User: Which surface of the target, an aldo/keto reductase from Pseudomonadota, does this 80-residue minibinder cover?

Target: MADEILAEAGYRVEGIQNHYSLLYRSSEQAGILDYCHDHGISFFAYMVLEQGALTGKYSPENPLPHGSIRAKIYNGMLAQLRDLTEKLAAIGQSHGATASDVAIAWAIAKGTTPIVGITKSHHIDGLLRAKGIVLTSEEIAELETLADAANVNTRGVWEREM

Starting binder: SHNRRFEILPTGGDEPAVVVDGDRLTVRFRKKGEKRWELIKEMDANNVTAKDLEKIVERLRARGVSDTSISIVLFLVVFH

Backbone model:
Amino acid sequence: MADEILAEAGYRVEGIQNHYSLLYRSSEQAGILDYCHDHGISFFAYMVLEQGALTGKYSPENPLPHGSIRAKIYNGMLAQLRDLTEKLAAIGQSHGATASDVAIAWAIAKGTTPIVGITKSHHIDGLLRAKGIVLTSEEIAELETLADAANVNTRGVWEREM
Amino acid sequence: SHNRRFEILPTGGDEPAVVVDGDRLTVRFRKKGEKRWELIKEMDANNVTAKDLEKIVERLRARGVSDTSISIVLFLVVFH
């Protein structure tokens, strides 16, 4: 492809990368999200879907595959997540979208840039669907209330010492 | 009037960028230490498609850009 000379006055994206999801909001509670917003720093949220636990795909009746590390972390909390994942799915249905798309849209609404896996083409389609989802303040509050009510611990091994 | 915006991603070396210029949206790439930008993909800013995004992923991967940086590029393209 032919090269092009661009002005050197482009803006570099400055950012931090932290664990952030409906089930892990420590950066928000510590004021880091507000700080990033106020200073033009991007917040790159990882584990937004909690390795699939927030997709609505898994339940006590259909758990994550036995023997995996993520099954050991998440299978014990699936019953506690049911109300939240059902609400994500219900909101998704009203937008022609999935529970995963809604969880991503929630993270965007909180002012973050979710880092979703892109190794599979359906994740690309999911990003386009999430753009079309504008969550109401009522939907956001309801999701956060249900997430708090789940009372689960999604802190990773490395994060336990913080 | 004409509105042009550059977003240069931090990749630890090589630099993908998203440029918005009116209705024209482009993803570009510059090797660390180079001055010229290579065009990766040009799109209508009002009609970004899944095929556009797939080509961006393919072409940036071929140039050694990390999946994390590619994810950020896709976000900037979709939410520009």

Advisor: It covers two patches. Its strands and a loop lie along the target's N-terminal segment, from Asp3 to Val13, while its helices cover Phe44 and a largely hydrophobic stretch from Ile108 to Lys131. None of these binders has been made or assayed, so the structures and binding effects are all predictions.

User: What happens to the binder with aspartate in place of both Glu15 and Glu38, and isoleucine in place of Phe79?

Advisor: Computed binding goes down sharply. In the parent sequence, the best design so far, Glu15 forms a salt bridge with target Arg12, Phe79 rests against target Ile108, Leu127 and Lys131, and Glu38 has no lasting contact. The mutant cannot be placed reliably on the target, so its contacts offer no explanation.

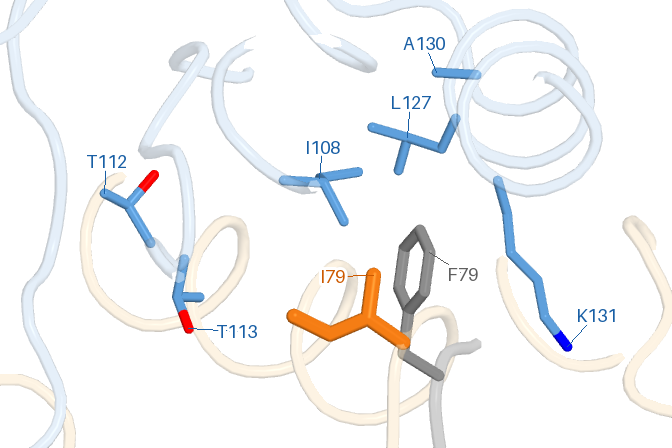
Isoleucine in place of Phe79, with the old side chain gray, the new one orange and target residues blue, including Ile108, Leu127 and Lys131. Throughout, dashed lines are the polar contacts of just the one model drawn; the text follows the consensus of the predictions, so the two can differ.

User: What about alanine in place of Trp37, leucine in place of Glu54 and methionine in place of Ile72?

Advisor: This mutant underperforms in silico. The loop residue Trp37 has a backbone hydrogen bond to target Glu4 and covers target Leu6, and alanine keeps neither contact. Leu54 settles against target Ser121 and Ile124, and Met72 reaches target Gln17 as well as Phe44, but the loosened loop may outweigh those gains.

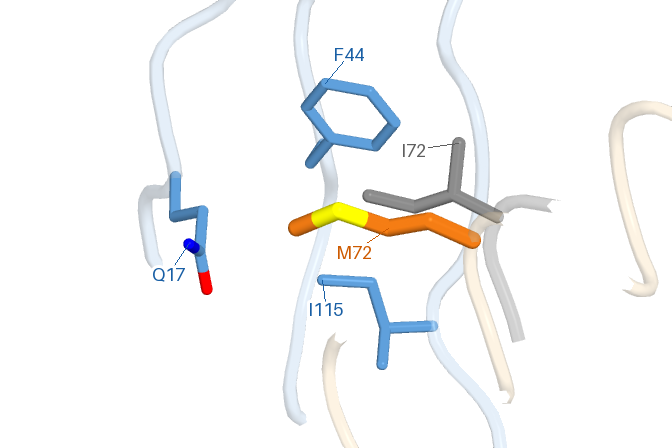
Methionine in place of Ile72, beside target Gln17, Phe44 and Ile115.

User: And phenylalanine in place of both Arg4 and Pro10, with methionine in place of Leu39?

Advisor: The modelled interaction gets weaker. On the first strand, Pro10 sits against target Val13, which Phe10 only grazes, and position 4 loses its faint contact with target Leu6. Residue 39 stays off the interface. A bulky ring may fit poorly at position 10, though that swap is not isolated.

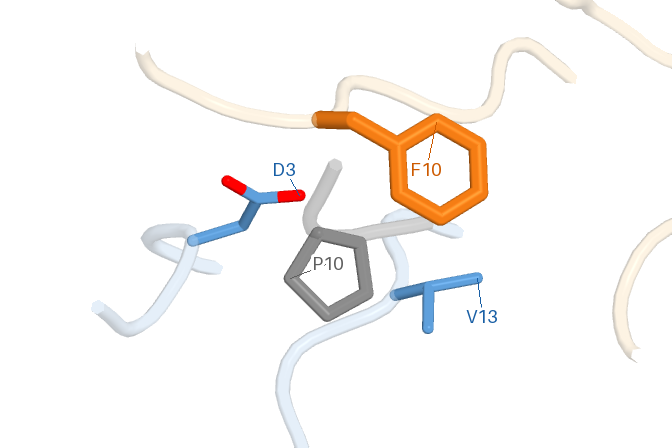
Phenylalanine in place of Pro10, with target Asp3 and Val13.

User: What does valine in place of Leu74 do alone?

Advisor: It is expected to reduce affinity. Leu74, on the second helix, brushes target Ile118, Ile124 and Leu127. Valine no longer reaches Ile124, and the binder's Asp67 and Arg36 lose packing against target Ile118 and Asp3, respectively. A shorter, beta-branched side chain probably suits this helical site less well.

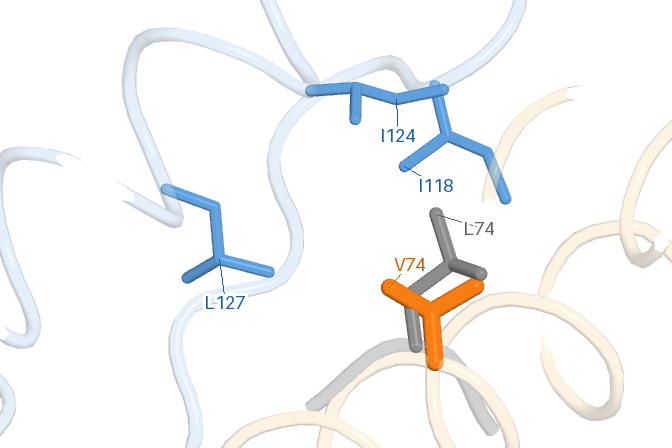
Valine in place of Leu74, near target Ile118, Ile124 and Leu127.

User: How about lysine in place of Glu7 and phenylalanine in place of Trp37?

Advisor: Computed binding goes up, and this mutant becomes the parent sequence. Glu7 only skims target Tyr11 and Val13, whereas Lys7 lies against Val13, perhaps using its long hydrocarbon stem. Phe37 loses the backbone bond to target Glu4 but keeps a ring on target Leu6. Either swap could account for the gain.

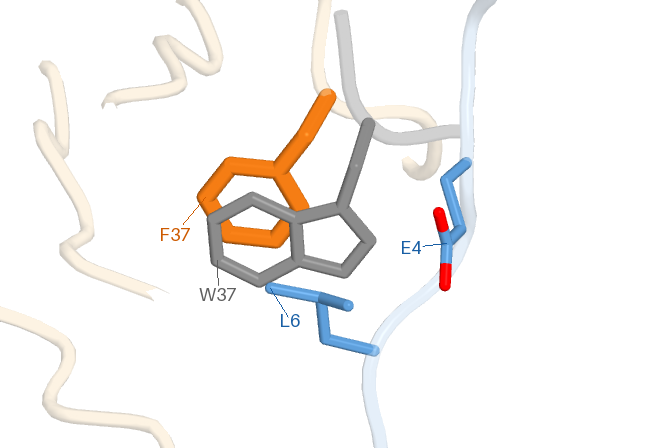
Phenylalanine in place of Trp37, beside target Glu4 and Leu6.

User: What follows from valine in place of Phe6, tyrosine in place of Arg28 and tryptophan in place of Phe37?

Advisor: The combination is expected to enhance affinity, and all three swaps carry forward. Val6, a good strand former, keeps the contacts with target Leu6 and Tyr11. Tyr28 leans on target Leu6, which Arg28 hardly reaches in the parent sequence, and the restored Trp37 meets target Asp3 as well as Leu6. The binder's Arg4 and Leu9 also pick up target Ile5 and Val13, respectively. A snugger fit around target Leu6 is a plausible shared cause.

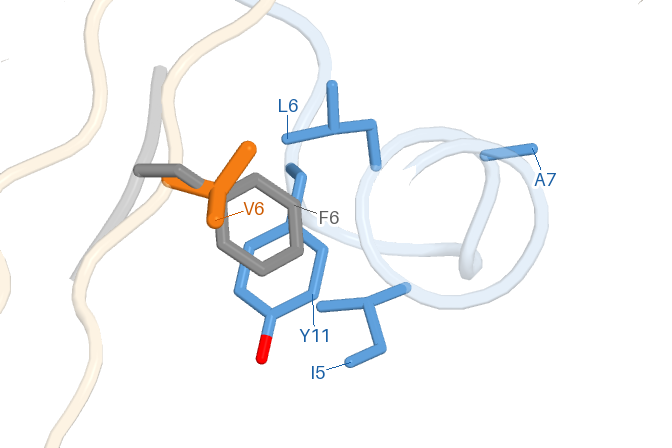
Valine in place of Phe6, with target Ile5, Leu6, Ala7 and Tyr11.

User: And serine in place of Glu15 with tyrosine in place of Phe79?

Advisor: The modelled interaction gets much weaker. Serine gives up the salt bridge with target Arg12. Tyr79 stays against target Ile108 and Lys131 and hydrogen-bonds to the latter's backbone, but loses target Leu127. The missing charge pair, a hydroxyl in a greasy site, or both could be responsible.

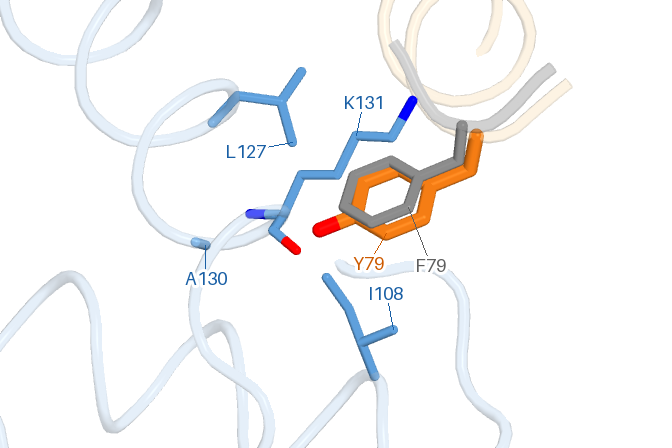
Tyrosine in place of Phe79, among target Ile108, Leu127, Ala130 and Lys131.

User: What about methionine in place of Ile8, histidine in place of Arg30 and proline in place of Trp37?

Advisor: This set is predicted to be deleterious. Met8 still touches target Arg12, but lacks Ile8's contact with target Leu6 and its backbone hydrogen bonds to target Tyr11 and Val13. His30 removes a positive charge near target Arg12, and Pro37 retains the loop's contacts, so disrupted strand pairing seems the likeliest cause.

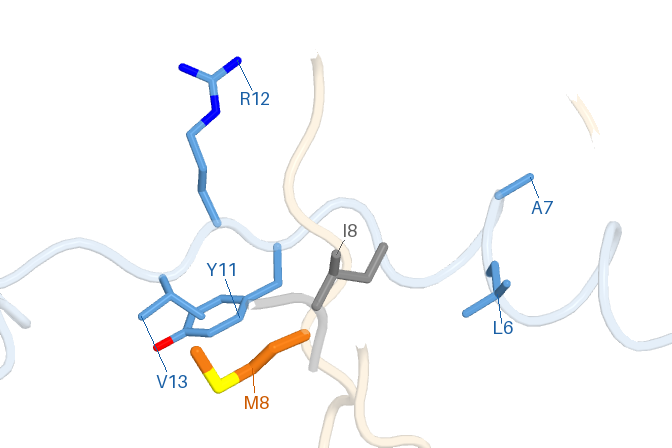
Methionine in place of Ile8, alongside target Leu6, Tyr11, Arg12 and Val13.

User: How does the binder fare with glutamine in place of Lys7, arginine in place of Lys35 and methionine in place of Asp67?

Advisor: It underperforms the parent sequence in silico. Positions 7 and 35 keep their glancing contacts, while position 67 shifts from target Ile118 to Thr119. That shift may cost something, but binder Leu74 gains Ile118 and Val6 gains a backbone bond to target Tyr11, so the contacts give no clear explanation.

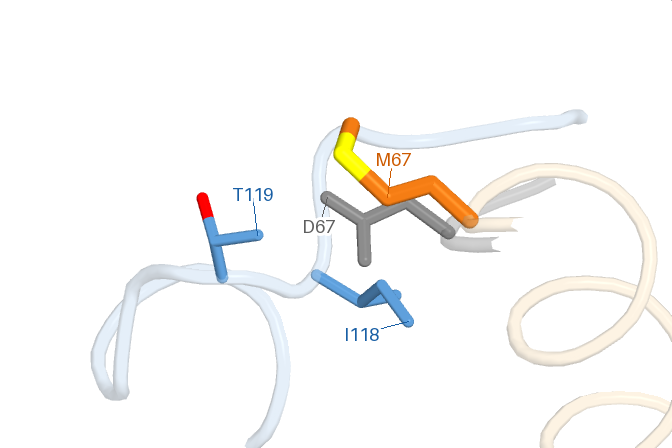
Methionine in place of Asp67, by target Ile118 and Thr119.

User: What does valine in place of Pro16 do?

Advisor: It is predicted to be beneficial and joins the parent sequence. Neither residue has a lasting target contact, but neighboring Ala17 now meets target Leu6, and Val6 forms a backbone hydrogen bond with target Tyr11. Proline lacks an amide hydrogen and often distorts sheets, so valine may help indirectly by making the second strand more regular.

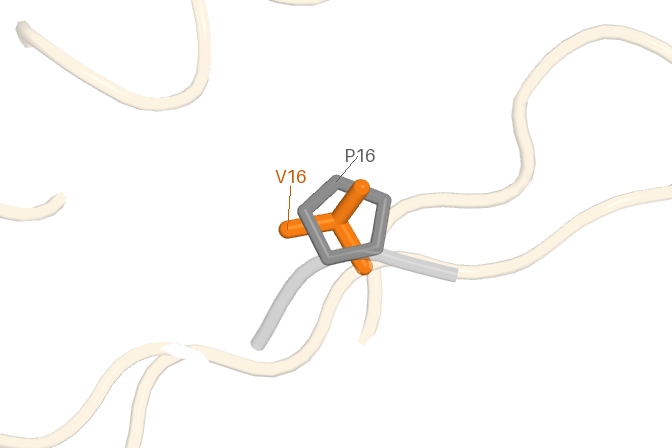
Valine in place of Pro16, with no target residue close enough to draw.

User: And aspartate in place of Glu15 with isoleucine in place of Leu53?

Advisor: Computed binding goes down. Asp15 keeps the salt bridge with target Arg12, and Ile53, on the first helix, keeps target Ile124 and Leu128, so the contacts don't explain it. Aspartate's shorter reach or isoleucine's branching might worsen the geometry.

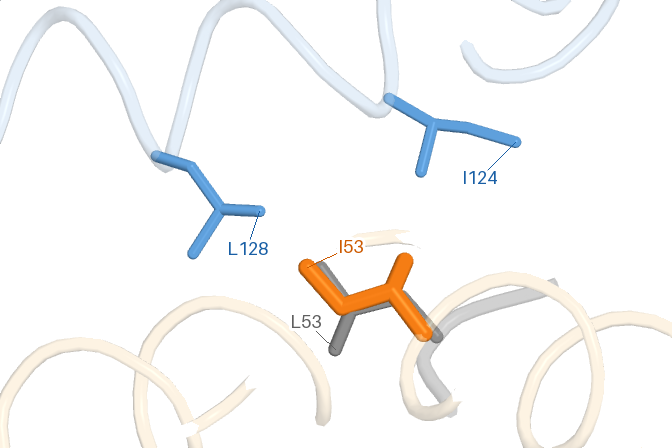
Isoleucine in place of Leu53, next to target Ile124 and Leu128.

User: What about lysine in place of Arg36?

Advisor: The swap is predicted to be neutral and is not kept. Arg36 forms a salt bridge with target Asp3, which lysine only brushes, suggesting that this loop charge pair contributes little.

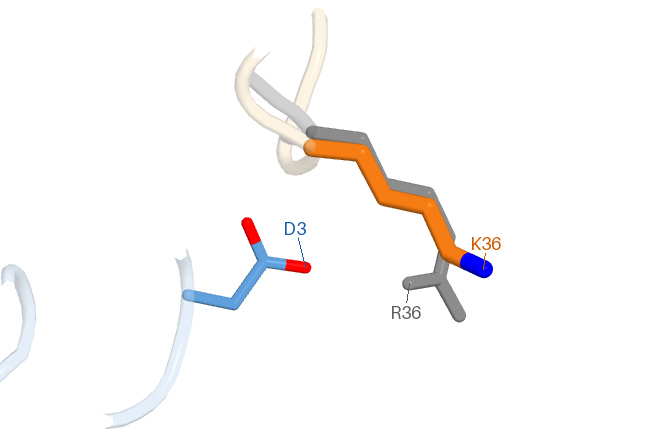
Lysine in place of Arg36, near target Asp3.

User: And alanine in place of Ser69?

Advisor: Computed binding stays about level, and the parent sequence stands. This position is on the second helix, but neither side chain engages the target.

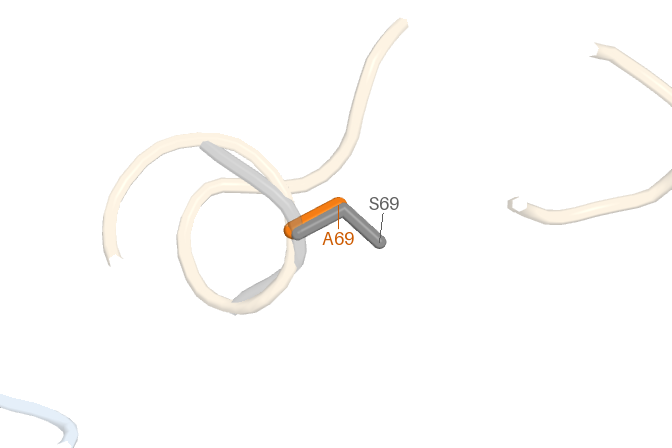
Alanine in place of Ser69, with no target residue within drawing range.

User: What comes of histidine in place of Tyr28 and asparagine in place of Phe79?

Advisor: The pair is expected to reduce affinity. His28 loses the tyrosine's contacts with target Ala2 and Leu6. Asn79 touches and hydrogen-bonds to target Lys131 but abandons Ile108 and Leu127. The binder's Arg4, Ala17 and Trp37 also lose contacts along the target's N-terminal segment. The new polar bond probably cannot repay lost hydrophobic burial at both patches.

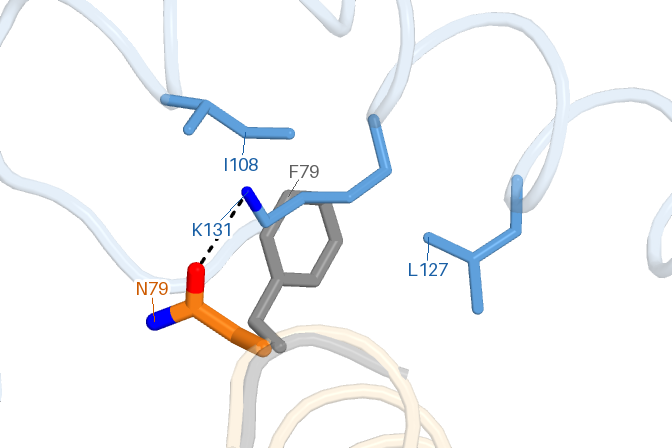
Asparagine in place of Phe79, with target Ile108, Leu127 and Lys131.

User: How about lysine in place of Arg24?

Advisor: The modelled interaction is essentially unchanged, so arginine stays. The swap preserves the charge at a third-strand position that makes no persistent target contact either way.

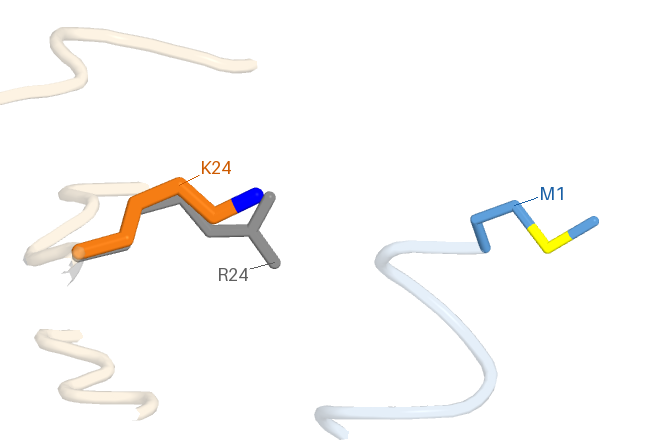
Lysine in place of Arg24, with target Met1.

User: What if lysine in place of Arg36 and alanine in place of Ser69 are combined with glutamate in place of Lys55?

Advisor: The mutant roughly matches the parent sequence in silico and is not carried forward. The salt bridge to target Asp3 again fades to a light touch. Positions 55 and 69 stay off the interface, which may be why even a charge reversal is tolerated.

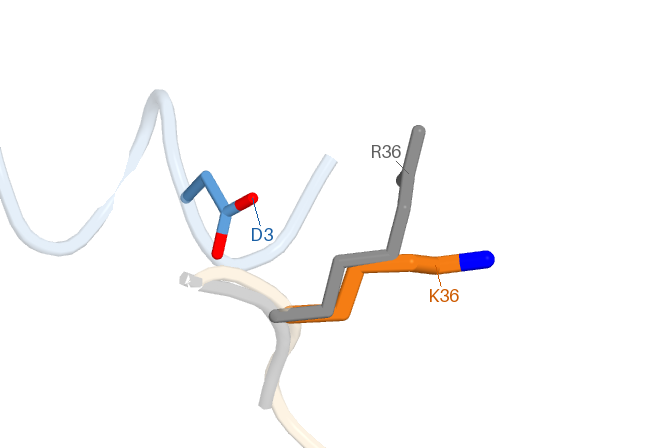
Lysine in place of Arg36, shown with target Asp3.

User: And lysine in place of Arg59?

Advisor: It is expected to leave affinity about the same, and is not adopted. Both residues are positive, and neither holds onto the target from this spot on the first helix.

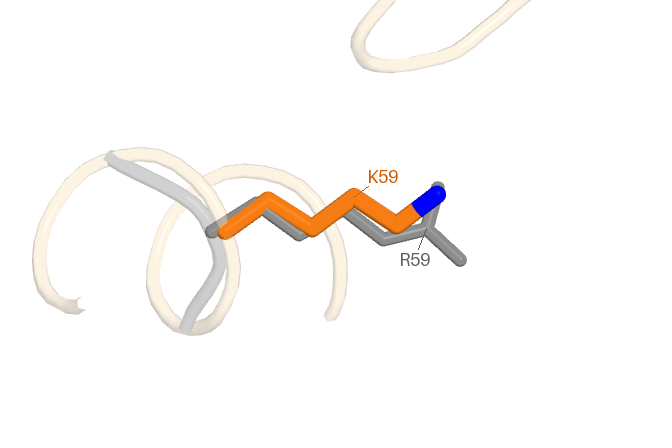
Lysine in place of Arg59, with no target residue near enough to show.

User: What about leucine in place of Glu54 with alanine in place of Ser69?

Advisor: This pair is predicted to be neutral, leaving the parent sequence as it is. Glu54 skims target Ser121 and Ile124, Leu54 skims only Ile124, and Ala69 stays clear. Position 54 seems too peripheral for a hydrophobic side chain to pay off.

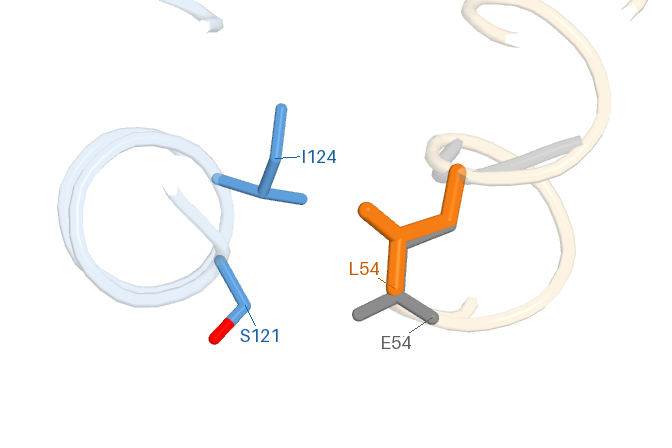
Leucine in place of Glu54, near target Ser121 and Ile124.

User: Which design is best overall?

Advisor: It carries valine in place of Phe6, lysine in place of Glu7, valine in place of Pro16 and tyrosine in place of Arg28, with Trp37 restored. Its computed binding is far stronger than the starting binder's, and its interface is predicted with confidence.

Final binder: SHNRRVKILPTGGDEVAVVVDGDRLTVYFRKKGEKRWELIKEMDANNVTAKDLEKIVERLRARGVSDTSISIVLFLVVFH

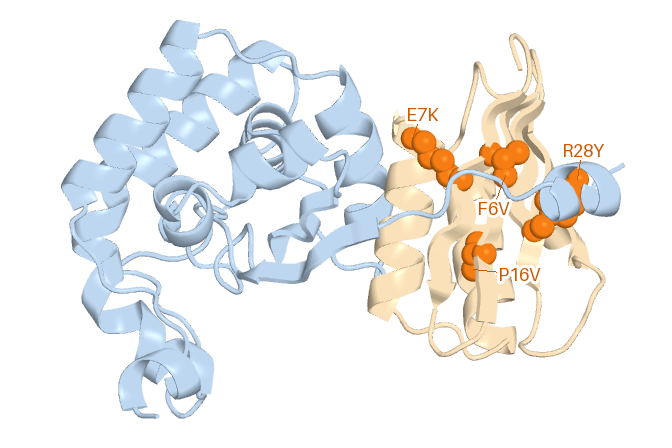
The whole final complex, with the target pale blue, the binder pale orange and side chains that differ from the start as orange spheres.

User: So what does this target want from a binder?

Advisor: At the N-terminal patch, the predictions favor a strand that pairs with the target's backbone, as Val6 and Ile8 do with target Tyr11 and Val13. They also favor enclosing target Leu6 with aliphatic and aromatic side chains, here Val6, Ala17, Val19, Tyr28 and Trp37. On the second strand, they prefer valine to proline at position 16, and keep glutamate at 15, opposite target Arg12.

At the other patch, they favor hydrophobic helix faces. Leu53 covers target Ile124 and Leu128, Val57 and Ile70 meet target Ile118, and Ile72 meets target Phe44. Phe75, Val78 and Phe79 together cover target Ile108, Leu127 and Lys131, while Ser71 hydrogen-bonds to the backbone of target Val116. Several of these are never varied, so their roles rest on the modelled structure alone.

The predictions disfavor shortening Leu74 to valine, and every mutant that replaces Ile8, Pro10, Glu15 or Phe79, or strips Trp37 to alanine, although those swaps always come with others. Swaps at binder positions 24, 36, 54, 55, 59 and 69 appear to be tolerated but bring no predicted gain.